Side-chain replacements in a nanobody against YafQ

The target is the mRNA interferase YafQ: MKIRTAPTFERNYKALKKKHYDMNKFEVVLDLLLSQDIEQLVYKYKDHALKGNKKGLRELHIENDWLLVYRIDNGCLELWLLATGSHDQVFRNT

The starting binder is a nanobody, numbered sequentially along its chain: QVQLVESGGGLVQPGGSLRLSCAASGFDPSRYRLYEMGWFRQAPGQGLEAVAAIFIKSGRTYYADSVKGRFTISRDNSKNTLYLQMNSLRAEDTAVYYCAALVRPPGRGYGVDTYWGQGTLVTVSS

Predicted structure:
């Protein structure tokens, strides 16, 4: 599985790192994604499919207000990291 | 340093079978986490094509549509060896087959590394 990143995710990641978020928590979630540990993603991190105009995307909670939006393509060959951060940051309308 | 060495390639008639092996060495689990292994192939004048993959922890597999039902990927965890059983071989399966491993060192954020073997030639010809 190859990791791909959206420019938005890259900016989000850098901002969280500068704010001294515990990036080890992100790495634990990334390990589960790369391992395709579906049960832990759902049970521990509330992983679920998004609906509506975000259909095809998935969201999980690294923390209560620390989200990761991602997509898996090409039969689990590509992992797209799309956005991460607070609900407002990830779903900003402006 | 991770090294991957493929073997088992050769000349075979259409409808025949081959079993490819990929021996992994130099993997230090304290420095790298292994997530996925797979087989890729490249026919002359063609791009690289993903053939099959296996996710190490879950055991889930992927197959290209062109090989489903004919090829089986498997792994021997105790020997760190990846296999590709290729049955019902066709002329269009002729290619150099590469073993690949997806790893990640801790503390790399979202970075991953892919390690490749040297390749083994499979020729399917009457």
């Amino acid at each position: 599985m190859k990791i791909r990143t959206a420019p938005t995710f890259e900016r989000n990641y850098k901002a969280l790192k500068k704010k001294h978020y515990d990036m080890n928590k992100f790495e634990v979630v990334l390990d589960l994604l790369l391992s395709q540990d579906i049960e832990q993603l759902v049970y521990k991190y509330k992983d679920h499919a998004l609906k509506g105009n975000k259909k095809g995307l998935r969201e999980l909670h690294i923390e209560n207000d620390w989200l990761l939006v991602y997509r898996i393509d090409n039969g689990c060959l590509e992992l797209w990291l799309l956005a991460t951060g607070s609900h407002d940051q990830v779903f900003r309308n402006t | 340093q991770v090294q991957l060495v493929e073997s088992g390639g050769g000349l075979v008639q259409p409808g025949g079978s081959l079993r490819l092996s990929c021996a992994a060495s130099g993997f230090d689990p304290s420095r790298y986490r292994l997530y996925e292994m797979g087989w890729f192939r490249q026919a002359p004048g063609q791009g690289l094509e993903a053939v099959a993959a296996i996710f190490i922890k879950s055991g889930r597999t992927y197959y290209a549509d062109s090989v489903k039902g004919r090829f089986t990927i498997s792994r021997d965890n105790s020997k760190n060896t990846l296999y590709l059983q290729m049955n019902s071989l066709r002329a269009e399966d002729t290619a150099v087959y590469y073993c690949a491993a997806l790893v990640r060192p801790p503390g790399r954020g979202y970075g991953v590394d892919t390690y490749w073997g040297q390749g083994t030639l499979v020729t399917v010809s009457s």

All structures and outcomes here are computed rather than measured, so every verdict on binding is a prediction.

The first variant changes the binder's Arg60 to Ile in CDR2 and Arg108 to Asn in CDR3, and is predicted to be neutral. Arg60 only grazes target Gln36 and Ile38, and isoleucine still grazes Gln36. Either residue at 108 just brushes target Glu27, so neither arginine seems to contribute much. The starting design remains the parent, the best design so far, on which the next variant is built.

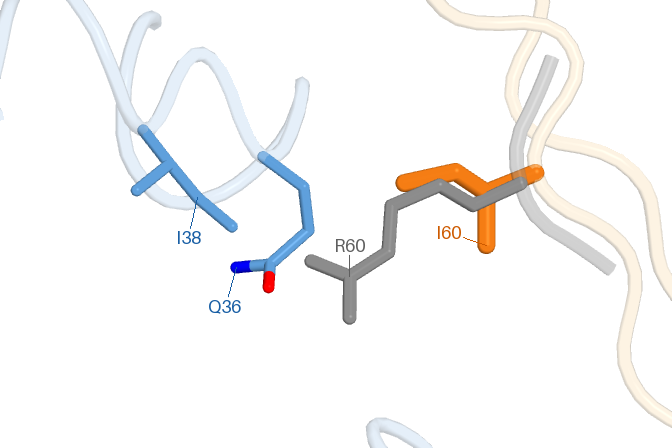
Arg60 to Ile, with the old side chain in gray, the new one in orange, and target Gln36 and Ile38 in blue. Dashes in these pictures mark polar contacts in a single prediction; the discussion ignores those that don't recur across predictions.

Pairing Arg108 to Asn with Tyr110 to Gly, both in CDR3, is predicted to be strongly deleterious. The parent's Tyr110 lies against target Thr5, Phe9, Tyr13, Phe26 and Leu81, a largely aromatic and nonpolar patch. Glycine has no side chain to cover it, and the variant cannot be placed reliably on the target. Since Asn108 was tolerated before, the missing ring is the likelier cause.

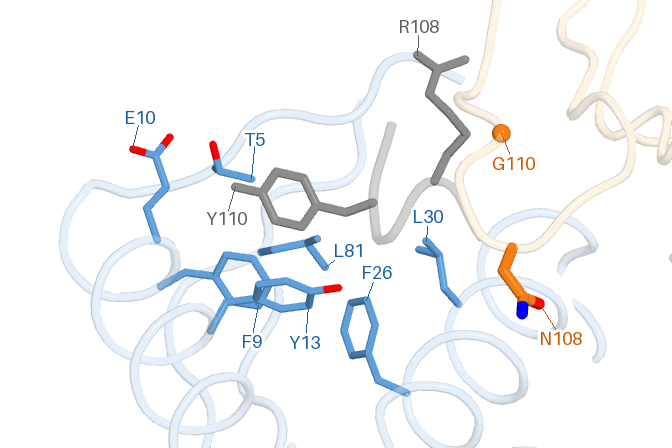
Tyr110 to Gly and Arg108 to Asn, overlaid on the parent's pose, with target Phe9, Tyr13, Phe26 and their neighbors.

Ser58 to Gly in CDR2 and Arg104 to Asn in CDR3 are together predicted to be deleterious. Ser58 hardly meets the target, whereas Arg104 forms salt bridges with Glu27 and Asp31 on a target helix and rests against its Leu30. Short, uncharged asparagine probably cannot span those acids, though the variant has no dependable pose to confirm this.

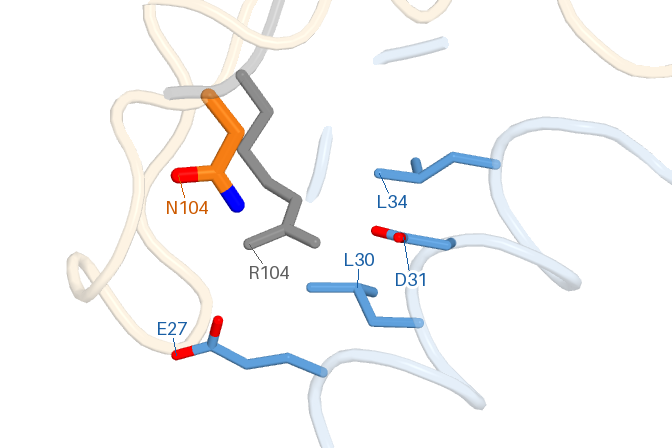
Arg104 to Asn beside target Glu27, Leu30, Asp31 and Leu34.

With Glu36 to Asp in CDR1 and Arg104 to Gly, the prediction is strongly deleterious. The parent's Glu36 touches target Met1 and hydrogen-bonds to its backbone. Aspartate keeps the charge with less reach, while glycine removes the side chain that makes the salt bridges at 104. No trustworthy complex emerges, and either change could contribute.

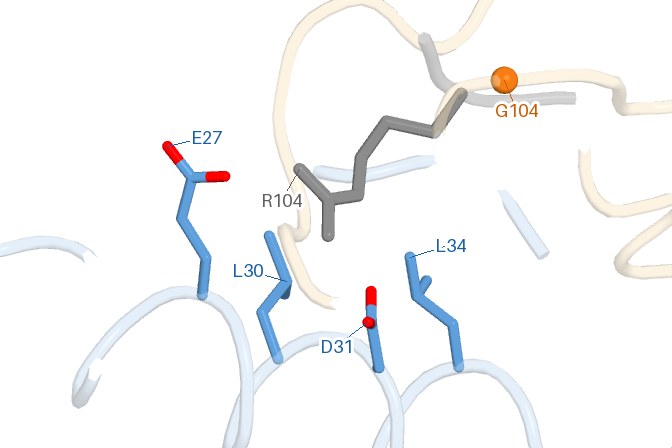
Arg104 to Gly, overlaid on the parent's pose, with target Glu27, Leu30, Asp31 and Leu34.

Changing Tyr35 to Leu in CDR1 and Gly111 to Tyr in CDR3 is predicted to be strongly beneficial. Leu35 gives up a hydrogen bond to target Asp31 but stays against Asp31 and Leu34, the latter a natural partner for an aliphatic side chain. The binder's Arg104 now also reaches target Leu34, and the backbone of its Arg108 bonds to target Glu27. Tyr111 has no persistent target contact, although replacing a flexible glycine might steady the loop. The credit cannot be divided, and both replacements pass into the new parent.

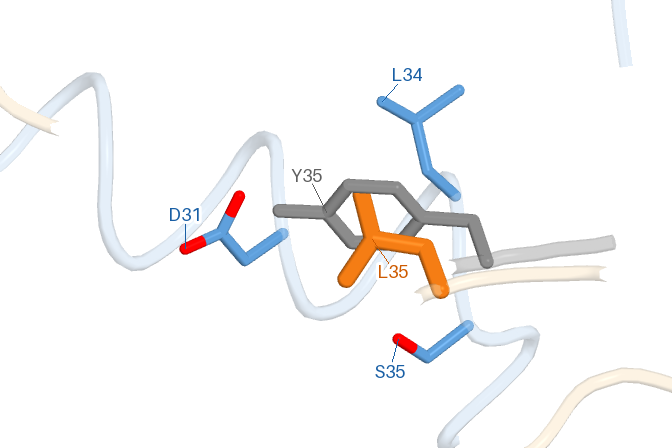
Tyr35 to Leu beside target Asp31, Leu34 and Ser35.

The next variant, Phe55 to Tyr in CDR2 with Leu102 to Ala in CDR3, is predicted to be strongly deleterious. Tyrosine preserves the ring's contacts with target Met1, Ser35 and Gln36. Alanine, however, loses the contact that Leu102 makes with target Met1. This suggests a cost for removing nonpolar bulk at 102, although this pair alone cannot clear the new hydroxyl at 55.

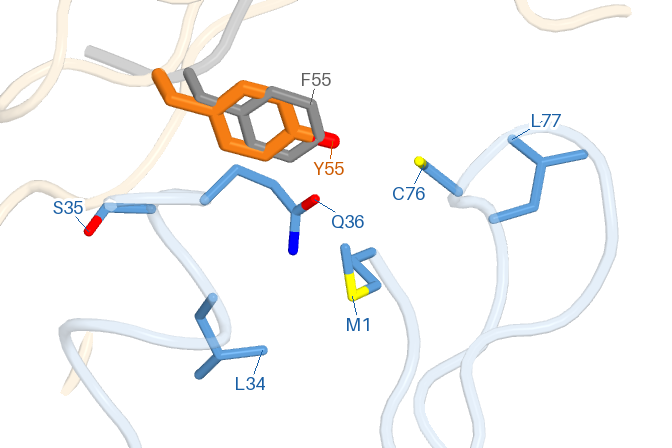
Phe55 to Tyr among target residues including Met1, Ser35 and Gln36.

A strongly deleterious effect is predicted for neither replacement alone, since they are tried only as a pair. That caution about positions 55 and 102 applies to any two changes made at once.

Leu35 to Val, combined with Tyr111 to Gly, is predicted to be strongly deleterious. The shorter valine only skims target Asp31, Leu34 and Ser35, and the binder's Arg104 loses its salt bridge to target Glu27. Reach at 35 may matter, but glycine also returns at 111, so the two positions remain entangled.

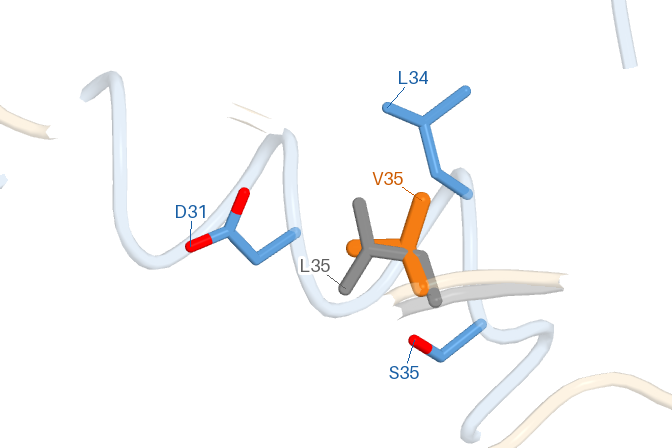
Leu35 to Val beside target Asp31, Leu34 and Ser35.

For Ser58 to Gln with Tyr110 to Trp, the predicted effect is deleterious. In this parent Ser58 hydrogen-bonds to the backbone of target Ser35 and Gln36, and glutamine bonds to target Asp37 instead. Tryptophan spreads onto target Ile3, Glu10 and Leu81 but leaves Phe26, while the binder's Glu36 and Phe55 lose their packing against target Met1. The larger ring may shift the binder at the expense of contacts elsewhere.

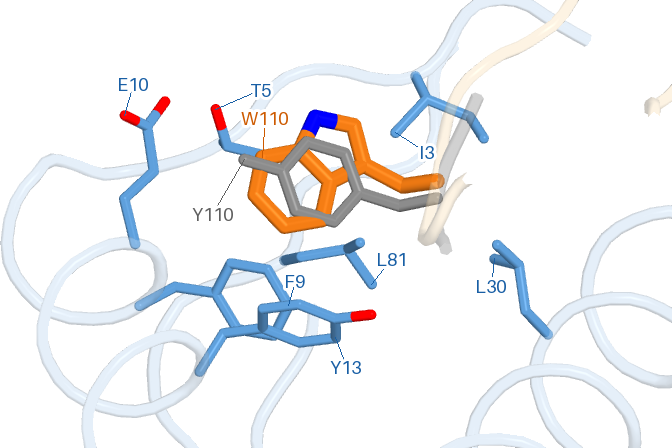
Tyr110 to Trp among target residues including Ile3, Phe9, Tyr13 and Leu81.

Replacing Glu36 with Ile and Phe55 with Leu is predicted to be strongly deleterious. Isoleucine still touches target Met1, but its side chain cannot form the hydrogen bond to that residue's backbone. Leu55 keeps target Ser35 and Gln36 and lets go of Met1. Both changes thus take something from the target's N-terminus, a plausible source of the loss.

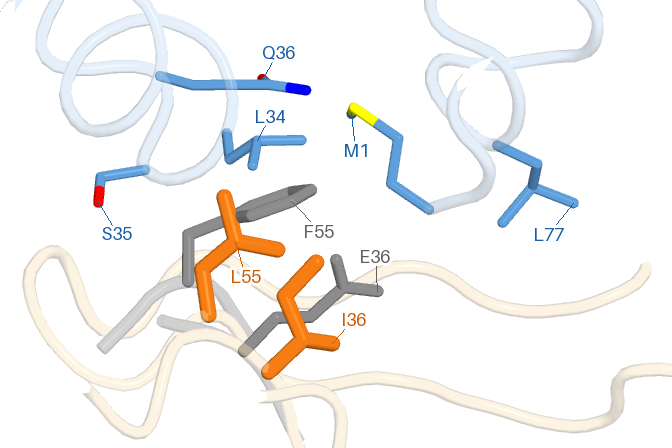
Phe55 to Leu and Glu36 to Ile with target Met1, Leu34, Ser35, Gln36 and Leu77.

Tyr62 to Trp in CDR2 and Gly109 to Leu in CDR3 make a pair predicted to be strongly deleterious. In the parent, Tyr62 leans on target Leu77 and the Gly109 backbone hydrogen-bonds to target Glu27. Glycine permits tight turns, so leucine may distort the loop, or tryptophan may crowd its site. The variant's placement is too uncertain to tell.

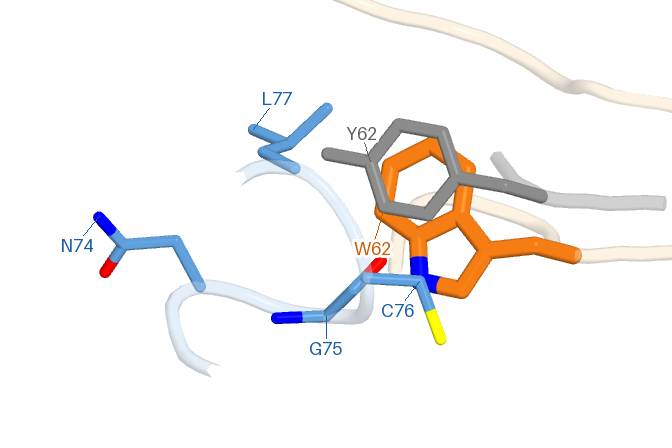
Tyr62 to Trp beside target Asn74, Gly75, Cys76 and Leu77.

When Tyr62 to Ile accompanies Gly107 to Tyr in CDR3, the result is predicted to be deleterious. Ile62 keeps target Leu77 and adds Gly75 and Cys76. Tyr107 retains the backbone hydrogen bond to target Glu27 and also meets Asn24. These contacts do not explain the decline, and they show that touching more of the target need not improve a design.

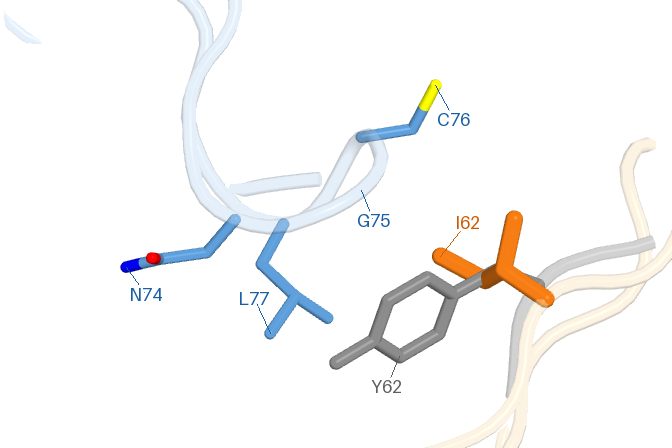
Tyr62 to Ile beside target Asn74, Gly75, Cys76 and Leu77.

Tyr62 to Leu together with Tyr110 to Asn is predicted to be strongly deleterious, leaving no reliable binding pose. Small, polar asparagine is a poor substitute for a ring lying against target Phe9, Tyr13 and Phe26. That reading agrees with the earlier glycine at 110, although the change at 62, next to target Leu77, may add to the cost.

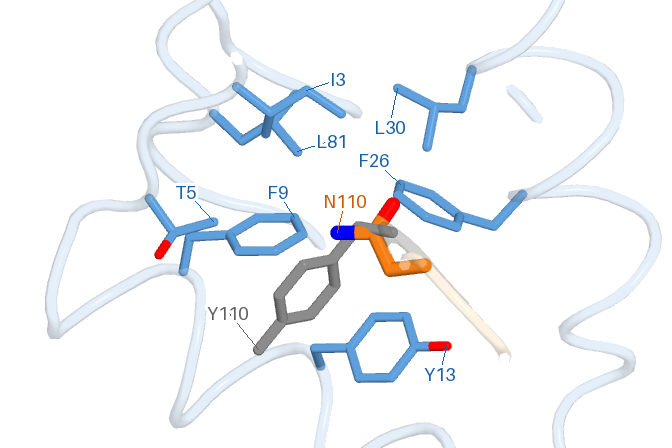
Tyr110 to Asn, overlaid on the parent's pose, with target Phe9, Tyr13, Phe26 and their neighbors.

The combination of Arg60 to Asn and Leu102 to Ala is predicted to be strongly deleterious. Position 60 trades packing against target Gln36 and Ile38 for a hydrogen bond to the Gln36 backbone. Ala102 again loses target Met1, and the binder's Arg108 loses its backbone bond to target Glu27. Alanine has now fared badly with different partners, strengthening the inference that leucine matters at 102.

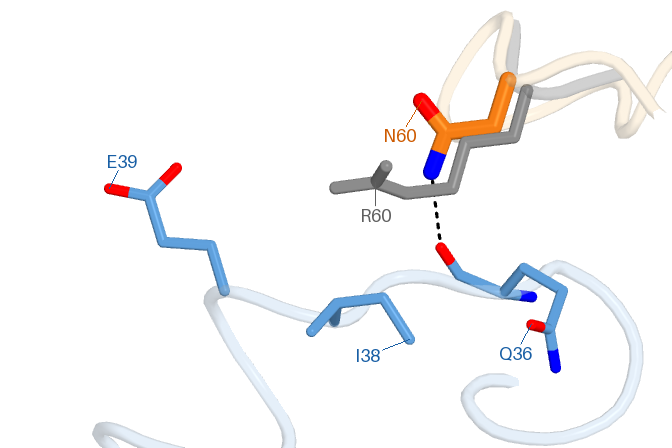
Arg60 to Asn beside target Gln36, Ile38 and Glu39.

For Lys57 to Tyr in CDR2 with Gly109 to Lys, the prediction is strongly deleterious. Lys57 makes only glancing contact with target Ser35 and Asp37 in this parent, while Gly109 bonds through its backbone to target Glu27. The variant cannot be positioned with confidence. As with leucine at 109, the loop may have trouble accepting a side chain, though neither variant isolates that position.

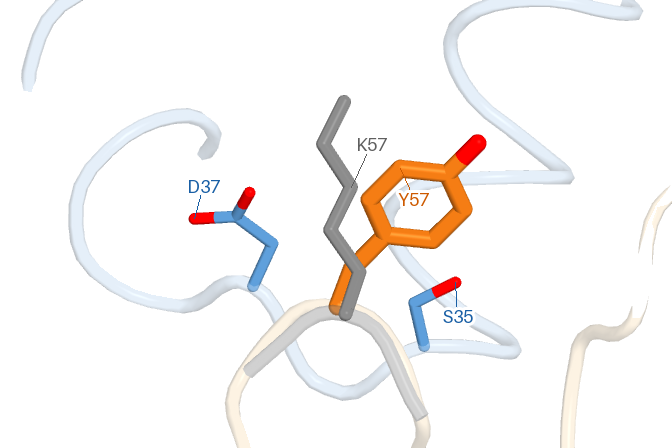
Lys57 to Tyr, overlaid on the parent's pose, with target Ser35 and Asp37.

Ser58 to Val, joined by Thr114 to Tyr in CDR3, is predicted to be beneficial. Valine exchanges serine's hydrogen bonds to the target backbone for packing against target Asp37, and the binder's Lys57 settles against target Ser35. Where Thr114 had no lasting contact, the longer tyrosine hydrogen-bonds to the backbone of target Met1. Either replacement could supply the gain, and this variant becomes the parent.

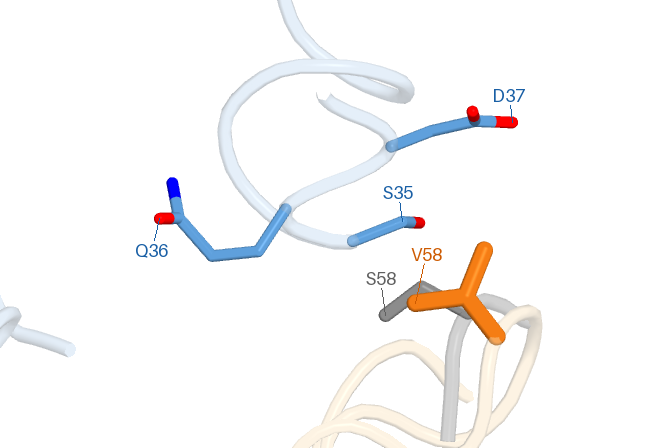
Ser58 to Val beside target Ser35, Gln36 and Asp37.

Changing Glu36 to Asn and Arg108 to Leu is predicted to be neutral. Asn36 keeps both the packing and the hydrogen bond at target Met1 and adds a bond to the backbone of target Leu34. Leu108 loses the backbone bond to target Glu27. Hydrogen bonding may therefore matter more than charge at 36, although a gain and a loss could be cancelling. Neither replacement is carried forward.

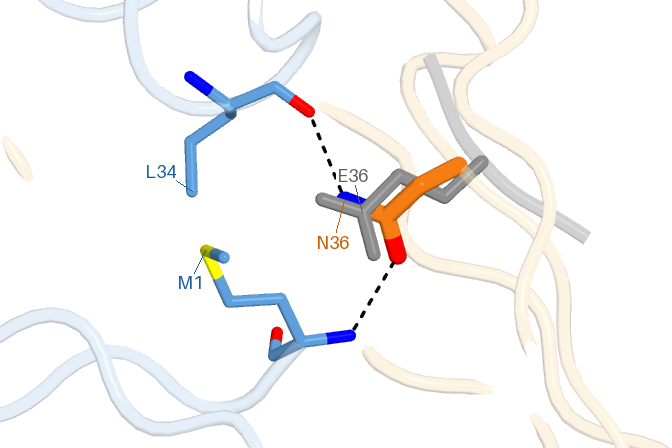
Glu36 to Asn beside target Met1 and Leu34.

Val58 to Ser with Leu102 to Val is predicted to be strongly deleterious, and no convincing pose results. The parent's Val58 rests on target Asp37, while its Leu102 now only brushes target Met1 and Leu34. Serine served at 58 in earlier parents, so suspicion falls on Val102. Such light contacts hardly explain so large an effect, and leucine may also support the shape of CDR3.

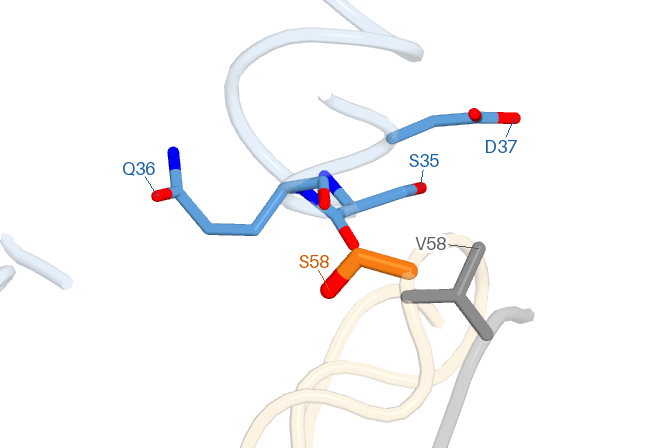
Val58 to Ser, overlaid on the parent's pose, with target Ser35, Gln36 and Asp37.

Phe55 to His and Arg104 to Lys are jointly predicted to be strongly deleterious. The smaller, more polar histidine keeps target Ser35 but loses Met1, Gln36 and Cys76. Lysine pairs with target Glu27 but gives up Asp31, Leu30 and Leu34, and the binder's Lys57 loses its salt bridge to target Asp37. Positive charge alone apparently does not reproduce the contacts of arginine's broad guanidinium group, though both sites may share the cost.

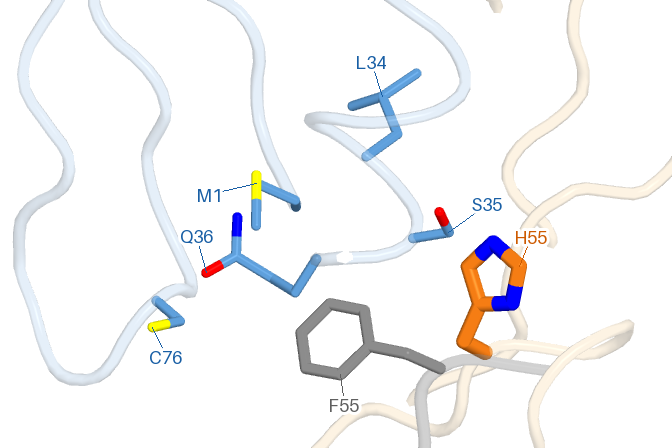
Phe55 to His with target Met1, Leu34, Ser35, Gln36 and Cys76.

With Phe55 to Tyr and Lys57 to His, the predicted effect is neutral. Tyr55 holds target Met1, Ser35 and Gln36, though not Cys76. His57 loses the salt bridge to target Asp37 and only skims Ser35, so that bridge appears dispensable. Tolerance of tyrosine here also points to Ala102 as the problem in the earlier variant containing Tyr55. The parent stays unchanged.

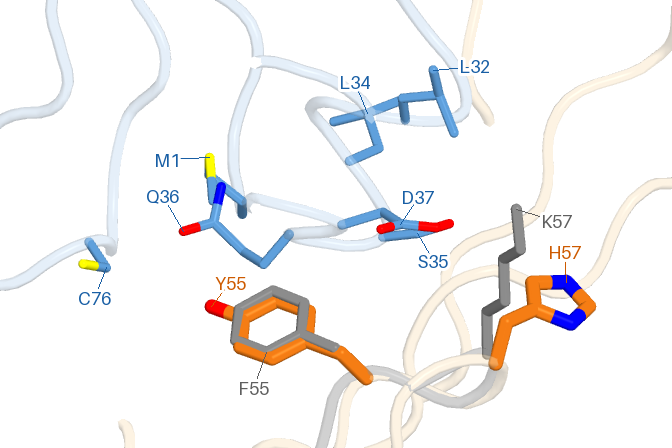
Phe55 to Tyr and Lys57 to His among target residues including Met1, Ser35, Gln36 and Asp37.

The best design overall carries Tyr35 to Leu, Ser58 to Val, Gly111 to Tyr and Thr114 to Tyr. It is predicted to be a large improvement on the start, with moderate confidence in the modelled interface.

Its sequence is: QVQLVESGGGLVQPGGSLRLSCAASGFDPSRYRLLEMGWFRQAPGQGLEAVAAIFIKVGRTYYADSVKGRFTISRDNSKNTLYLQMNSLRAEDTAVYYCAALVRPPGRGYYVDYYWGQGTLVTVSS

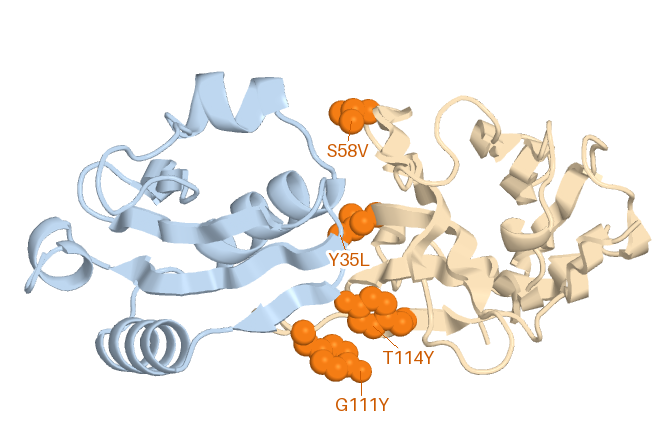
The whole final complex, with the target in pale blue, the binder in pale orange and the side chains that differ from the start as orange spheres.

Against YafQ, the predictions favor a CDR3 with arginine at 104 to bridge target Glu27 and Asp31, tyrosine at 110 to cover target Phe9, Tyr13 and Phe26, and leucine at 102 near target Met1. They also favor keeping glycine at 109, and less clearly at 107, where the binder's backbone meets target Glu27. Around target Met1, they favor a hydrogen-bonding glutamate or asparagine at binder position 36 and phenylalanine or tyrosine at 55. The binder's Leu35 with Tyr111, and Val58 with Tyr114, are supported as pairs.

Binder positions 57 and 108 appear more forgiving. Bearing in mind that every replacement was tried with a partner, the predictions argue against shortening the side chain at 102 or 104, removing or enlarging the ring at 110, placing leucine or histidine at 55, replacing Tyr62, or adding a bulky side chain at 109.